Student: The target is a DUF1330 domain-containing protein from Alphaproteobacteria: MTALQPSPDQIAAFLKADMDEPVCMVNLLKFRAEAAYDAGTPEAAEGLTGQAAYARYGAGVSKVFKKIGAKPVYFAPVQRFMIGTGDWDAVALAWYPSRRVFLEMPQRDDYRAIHYHRDAGLLHQDLIETTPGAI

The starting nanobody is: QVQLVESGGGLVQAGGSLRLSCAASGRLFGLVAMGWFRQAPGKEREFVAVVFAEDDSTDYAHSVKGRFTISRDNAKNTVYLQMNSLKPEDTAVYYCAVLKLLGRSDLLLYWGQGTQVTVSS

In silico complex, binder last:
Amino acid sequence: MTALQPSPDQIAAFLKADMDEPVCMVNLLKFRAEAAYDAGTPEAAEGLTGQAAYARYGAGVSKVFKKIGAKPVYFAPVQRFMIGTGDWDAVALAWYPSRRVFLEMPQRDDYRAIHYHRDAGLLHQDLIETTPGAI
Amino acid sequence: QVQLVESGGGLVQAGGSLRLSCAASGRLFGLVAMGWFRQAPGKEREFVAVVFAEDDSTDYAHSVKGRFTISRDNAKNTVYLQMNSLKPEDTAVYYCAVLKLLGRSDLLLYWGQGTQVTVSS
């Protein structure tokens, strides 16, 4: 089953948690074969893959991360499942200084300016909240 | 992008009631939920209640369940918090919140400026 949006139960559980506690978000990413840019954008004529479009989002959001104190932790393509099953193209981990910062990031003009690359590139995801570990 | 105006706060004796209101305006396309948080001096901002736009289902913090009721007027984009059986520990600034979608999948949250509720013993 694929999901694009969190459920009410997932939202309620997140809101009930400590909004000032840091989180590390684990993204399991499935890319579109071809990027789905709107016809009026310059990118619509470029023939980008979904992965290439998502990479443009990644470059843009890394600049936003520096401003809000968030950090990319890890990004890698999936090679294979050693145990279990799934159909994912990449894994991305991002650390946020708080749940509040995570929810407020999309208010920013600089984030909104590059967010369309994500929608164009990403077919679907699982987004998994974790508590940052002691490493 | 979204403007939130809270009202209805004030001073009330323990055991009393207040009704908070929050009117939302601006770019509300993609509205997911409206809700309330609160922050007492020196404490973290904490969840109080949420109502979901799709089906008006609700959820509450354990500390307020049975005493507080959240409701929404869809026609006015207004959310209410009926607070009954108030206790001194309910004293806080109460913040209205709106969750909406950005694009297909990202959630974002807007805060109001808050309204003070003070419960005297």
């Amino acid at each position: 089953m694929t999901a694009l949006q969190p459920s009410p139960d997932q939202i309620a559980a997140f809101l009930k948690a400590d909004m000032d506690e840091p989180v590390c978000m684990v993204n399991l990413l499935k890319f579109r074969a071809e990027a789905a840019y709107d016809a009026g954008t310059p990118e619509a004529a470029e023939g980008l893959t979904g992965q290439a479009a998502y990479a443009r989002y990644g470059a843009g959001v890394s600049k936003v991360f520096k401003k809000i104190g968030a950090k990319p932790v890890y990004f890698a393509p999936v090679q294979r499942f050693m145990i279990g099953t799934g159909d994912w193209d990449a894994v991305a981990l991002a650390w946020y200084p708080s749940r509040r910062v995570f929810l407020e990031m999309p208010q920013r003009d600089d984030y909104r300016a590059i967010h369309y690359h994500r929608d164009a590139g990403l077919l679907h995801q699982d987004l998994i909240e974790t508590t940052p570990g002691a490493i | 992008q979204v403007q939130l105006v809270e009202s209805g706060g004030g001073l009330v004796q323990a055991g009393g009631s207040l009704r908070l209101s929050c009117a939302a305006s601006g770019r509300l396309f993609g509205l997911v939920a409206m809700g309330w948080f609160r922050q007492a001096p020196g404490k973290e901002r904490e969840f109080v209640a949420v109502v979901f736009a799709e089906d008006d289902s609700t959820d509450y913090a354990h500390s307020v369940k049975g005493r507080f009721t959240i409701s929404r007027d869809n026609a006015k984009n207004t959310v209410y918090l009926q607070m009954n059986s108030l206790k001194p520990e309910d004293t806080a600034v109460y913040y209205c919140a709106v969750l909406k979608l950005l694009g297909r999948s990202d959630l974002l949250l807007y805060w109001g400026q808050g309204t003070q509720v003070t419960v005297s013993s």

Tutor: All structures and binding effects here are computed predictions rather than measurements.

Student: Numbering each chain sequentially, what does L102D do in CDR3?

Tutor: Leu102 rests against target Pro106, Tyr111, Arg112 and His115. With aspartate, the modelled interaction gets much weaker. Asp102 makes no lasting contact, and neighbouring hydrogen bonds disappear. Despite the nearby arginine, this patch probably needs a nonpolar side chain.

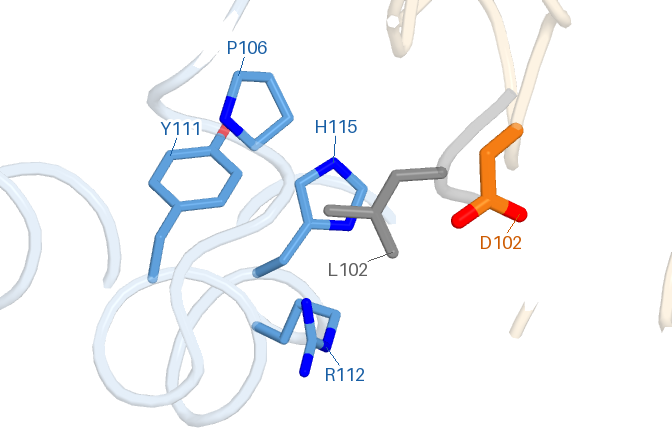
L102D beside target Pro106, Tyr111, Arg112 and His115, with the old side chain gray, the new orange and the target blue. Only one of the repeated predictions is pictured each time, with dashes for its possible hydrogen bonds; the discussion ignores those that don't recur across predictions.

Student: And F52L, in CDR2?

Tutor: Phe52 covers target Pro8 and Ile11. The candidate is predicted to bind more weakly. Leu52 touches only Pro8, and although other binder residues gain contacts, the broader ring seems to span this helix better.

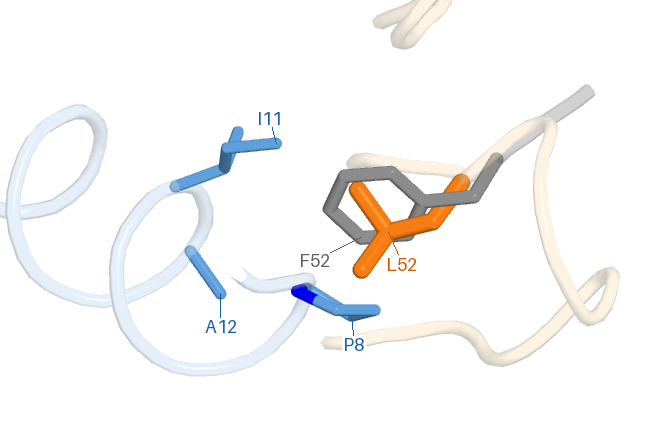
F52L near target Pro8, Ile11 and Ala12.

Student: What about L107Y in CDR3?

Tutor: Leu107 lies against target Pro6 and Ile11. Tyrosine is expected to hurt badly. It loses Ile11, and binder Asp106 loses its salt bridge to target Arg118, suggesting that the bulkier ring displaces the loop.

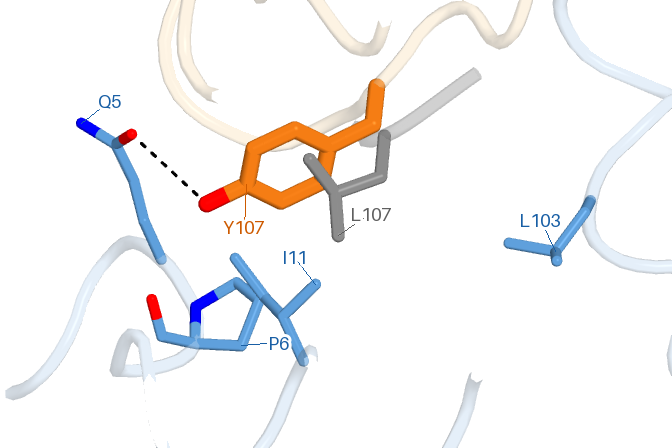
L107Y among target Gln5, Pro6, Ile11 and Leu103.

Student: Next door, L108M?

Tutor: Leu108 touches target Pro106. Methionine is expected to enhance affinity, making this the best design so far. It also reaches target Gln107, perhaps because its unbranched chain follows the helix surface more easily.

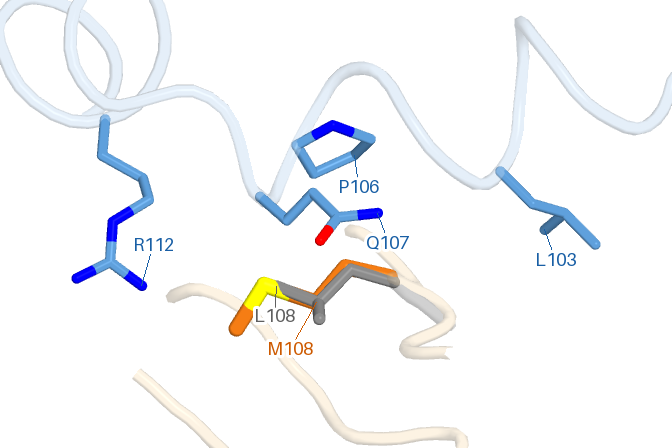
L108M with target Leu103, Pro106, Gln107 and Arg112.

Student: Keeping Met108, what does L109F do?

Tutor: Leu109 leans on target Leu103, and its backbone hydrogen-bonds to that residue and Gln107. The modelled interaction gets weaker. Phe109 adds target Leu15 but loses the backbone bond to Leu103, so the extra bulk may pry the backbones apart.

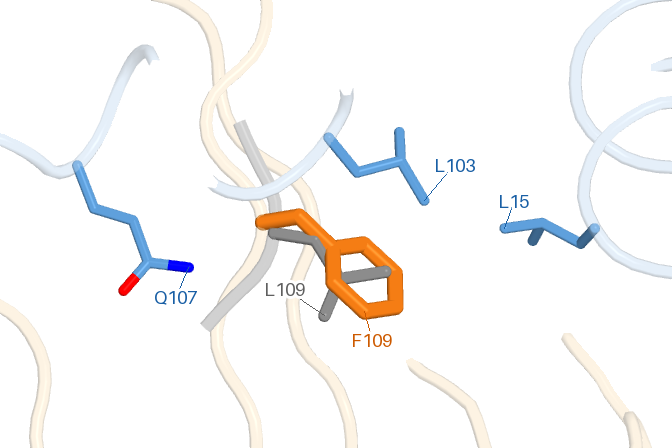
L109F near target Leu15, Leu103 and Gln107.

Student: How about G103I+R104Y+D106W, all in CDR3?

Tutor: Gly103 grazes target His115 and Asp119. Arg104 hydrogen-bonds to target Asp119 and the backbone of Leu122 and Leu123. Asp106 bonds to target Tyr111, His115 and Arg118. Predicted binding is far weaker, with no reliable placement of the binder. Three bulky residues may disrupt this polar network, though their effects can't be separated.

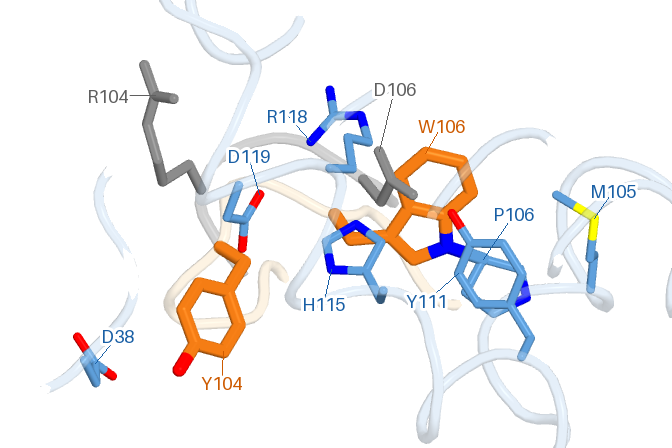
R104Y and D106W near target Tyr111, His115, Arg118 and Asp119.

Student: And L99P+L101P+L102S, in the same loop?

Tutor: Leu99 now touches target Ile11, Leu101 meets Gln5, and Leu102 covers the patch around Tyr111. These mutations are expected to reduce affinity sharply. No trustworthy binding arrangement emerges; plausibly the prolines distort the loop while serine gives up nonpolar packing.

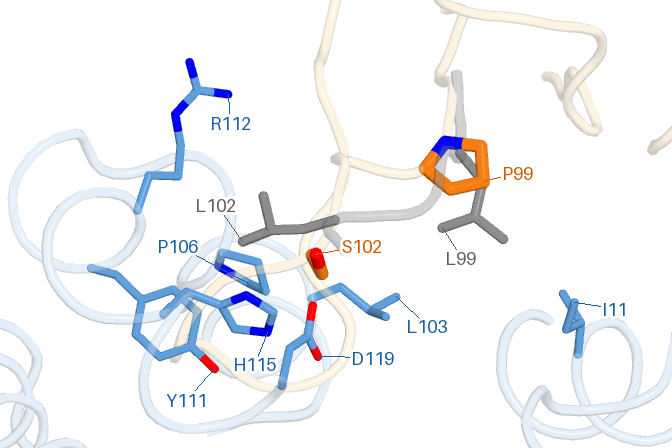
L102S and L99P laid onto the earlier design's pose, near target Ile11, Tyr111 and His115.

Student: What happens with G30S+V32I+L101Y?

Tutor: In CDR1, Gly30 has no regular partner and Val32 brushes target Ile11; Leu101 touches target Gln5. This candidate is predicted to bind more tightly and becomes the best design so far. Ser30 and Ile32 add no contacts, while Tyr101 extends to target Pro6 and binder Arg104 gains a salt bridge to target Asp119. A ring against proline is a plausible reason, but no mutation is isolated.

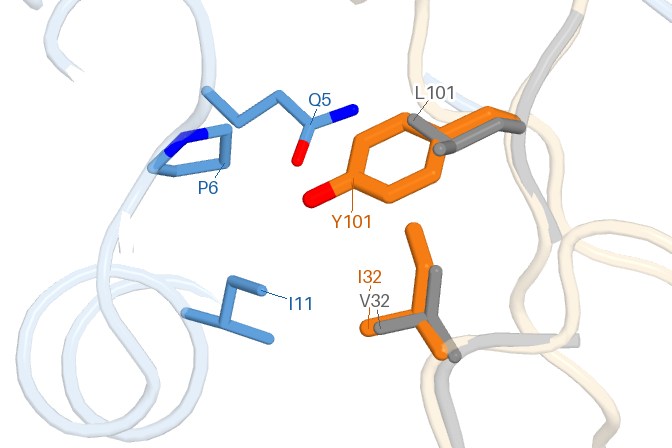
L101Y and V32I with target Gln5, Pro6 and Ile11.

Student: From there, Y101F+L102F+S105D?

Tutor: Tyr101 covers target Gln5 and Pro6, Leu102 holds its usual patch, and Ser105 skims target Leu4, Arg118 and Gln125. Predicted affinity is about unchanged, so the mutations aren't kept. Both phenylalanines preserve the contacts. Asp105 pairs with target Arg118, but binder Arg104 lets go of target Asp119, possibly cancelling the gain.

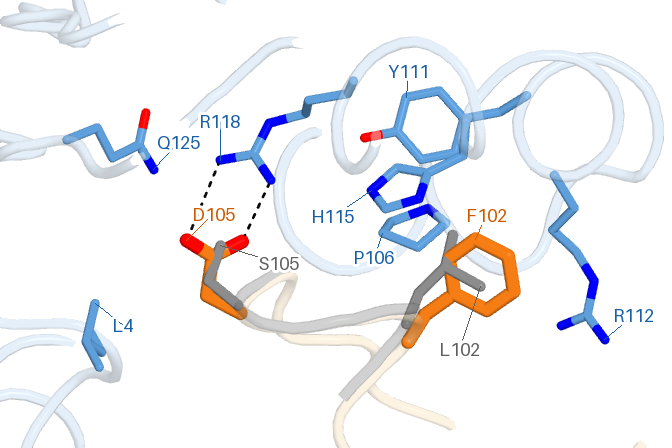
L102F and S105D near target Tyr111, His115 and Arg118.

Student: What about the reversions S30G+M108L?

Tutor: Ser30 has no steady partner, and Met108 touches target Pro106 and Gln107. Reverting both is expected to hurt, so Ser30 and Met108 stay. Leu108 keeps both contacts, though binder Tyr101 slips off target Pro6. The contacts at the mutated positions don't explain the drop.

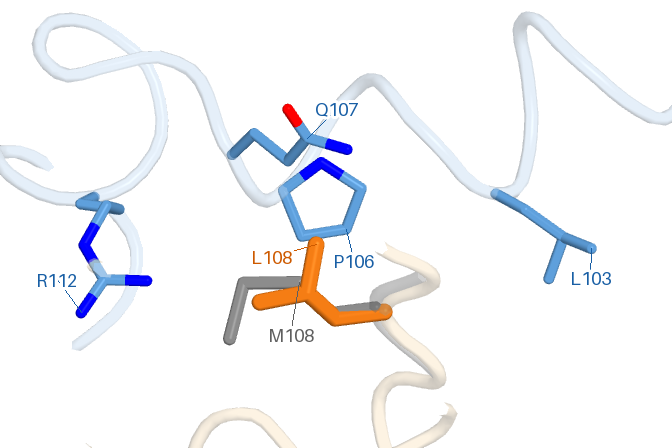
M108L beside target Leu103, Pro106, Gln107 and Arg112.

Student: And F52Y+L107R+Y110F?

Tutor: Phe52 sits on target Pro8 and Ile11, Leu107 now on Pro6 and Leu103, and Tyr110, in CDR3, on Gln107. The modelled interaction gets far weaker, and the binder's position becomes uncertain. Arginine's charge in a nonpolar spot is the likeliest culprit, though the other mutations may contribute.

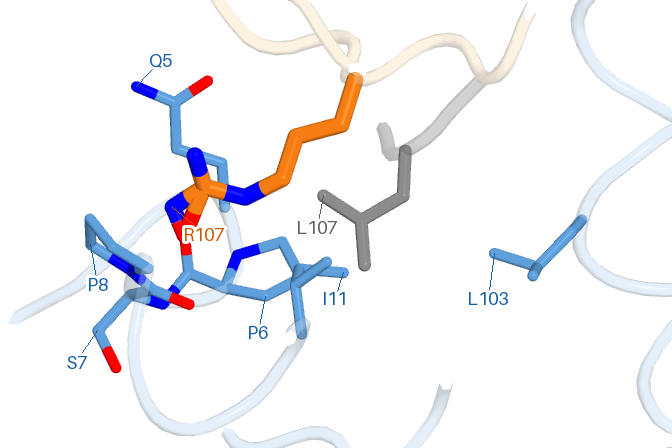
L107R among target Pro6, Pro8, Ile11 and Leu103.

Student: What does D59S+G103Y do?

Tutor: Asp59, in CDR2, touches target Ala12 and forms a salt bridge with Lys16; Gly103 only grazes the target. A large loss of affinity is predicted. Ser59 offers Lys16 just a hydrogen bond. Tyr103 presses on target His115 and Asp119, while binder Arg104 loses its backbone bond to Asp119. Either lost charge pairing or crowding could be responsible.

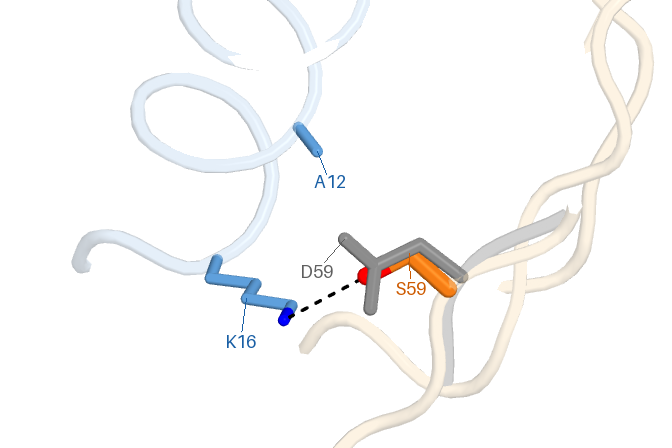
D59S beside target Ala12 and Lys16.

Student: How does L99F+G103S+R104Y fare?

Tutor: Leu99 contacts target Ile11, and Gly103 lies near Asp119. Arg104 bonds to target Gln5, Asp119, Leu122 and Leu123. This candidate is predicted to bind much more weakly. Phe99 adds target Leu15 and Leu103, and Ser103 hydrogen-bonds to Asp119, but Tyr104 hardly reaches the target. Losing arginine's network probably outweighs those gains.

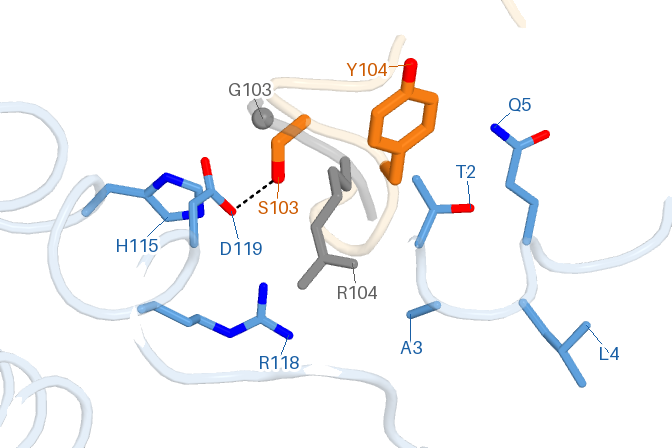
R104Y and G103S near target Leu4, Gln5, His115 and Asp119.

Student: And L99W+Y101I+S105H?

Tutor: Leu99 meets target Ile11, Tyr101 covers Gln5 and Pro6, and Ser105 is barely engaged. The combination is expected to hurt greatly. Trp99 trades Ile11 for target Leu15, Ile101 loses Pro6, and His105 touches target Leu122. Binder Arg104 also loses its salt bridge, so the loop may sit differently.

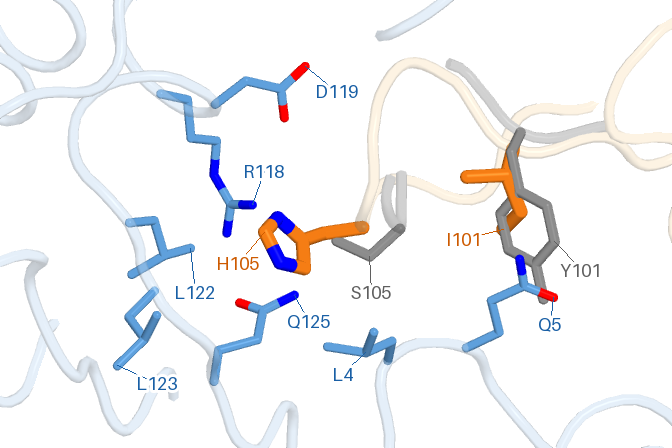
S105H and Y101I near target Gln5, Arg118 and Leu122.

Student: What about F52W+Y101S+Y110K?

Tutor: These aromatics rest on the target at Pro8 and Ile11, at Gln5 and Pro6, and at Gln107, respectively. The modelled interaction weakens greatly. Trp52 adds target Ala12, but Ser101 and Lys110 scarcely touch their partners. Removing two rings likely costs more than enlarging one recovers.

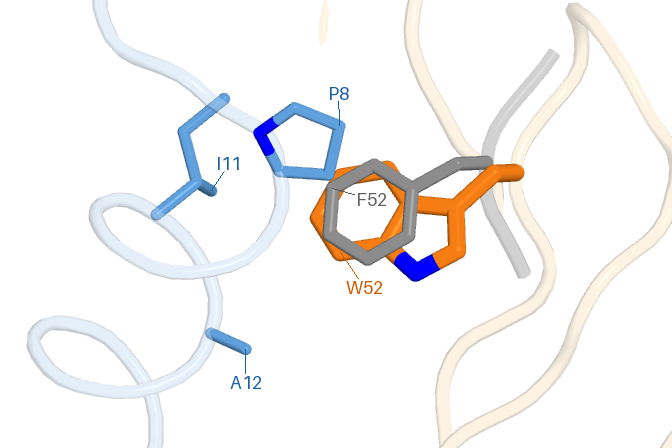
F52W against target Pro8, Ile11 and Ala12.

Student: And D106T+M108L?

Tutor: Asp106 hydrogen-bonds to target Tyr111 and His115 and pairs with Arg118; Met108 touches target Pro106 and Gln107. The pair is expected to enhance affinity, giving a new best design so far. Thr106 keeps the His115 bond and gains packing with target Pro106, while binder Ser105 bonds to Arg118. Leu108 retains methionine's contacts. Since leucine showed no advantage there earlier, threonine's mix of hydroxyl and methyl probably helps, though it never appears alone.

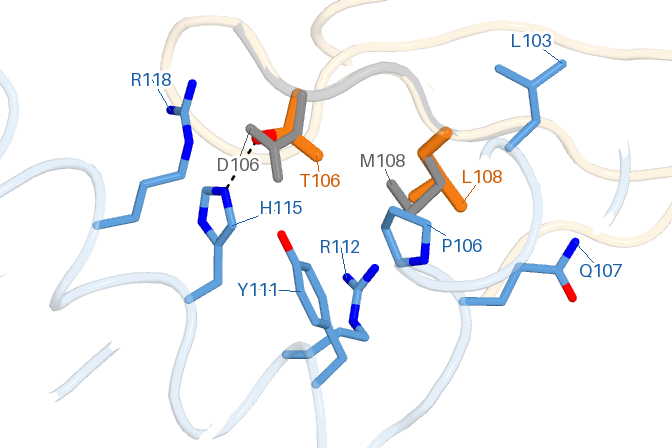
D106T and M108L near target Pro106, Gln107, His115 and Arg118.

Student: Which design is best overall?

Tutor: That one, carrying G30S+V32I+L101Y+D106T, with position 108 back to leucine. It is predicted to bind far more tightly than the start.

Its sequence is: QVQLVESGGGLVQAGGSLRLSCAASGRLFSLIAMGWFRQAPGKEREFVAVVFAEDDSTDYAHSVKGRFTISRDNAKNTVYLQMNSLKPEDTAVYYCAVLKYLGRSTLLLYWGQGTQVTVSS

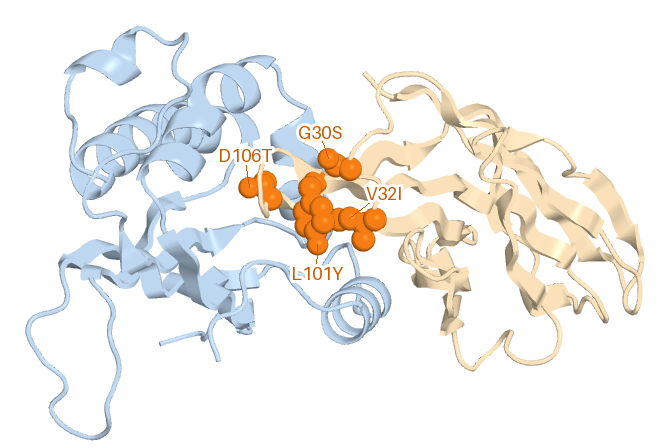
The final complex, target pale blue and binder pale orange, with side chains that differ from the start as orange spheres.

Student: So what does this target want from a binder?

Tutor: The predictions favor nonpolar packing that fits, held by specific polar bonds. On the binder, that means Phe52 over target Pro8 and Ile11, an aromatic at 101 over Gln5 and Pro6, and leucine, or perhaps phenylalanine, at 102 against Tyr111, Arg112 and His115. Leucine suits 99, 107 and 109, leucine or methionine suits 108, and Tyr110 covers target Gln107. Framework Phe37 and Phe47, never varied, rest on target Leu15.

For polar anchors, they favor Asp59 facing target Lys16, Arg104 reaching the target backbone at Leu122 and Leu123, and Thr106 at His115. They argue against aspartate at 102, leucine at 52 and aromatic bulk at 107 or 109. Less certainly, since these come in combinations, avoid charge at 107, prolines at 99 and 101, and replacing Gly103 or Arg104.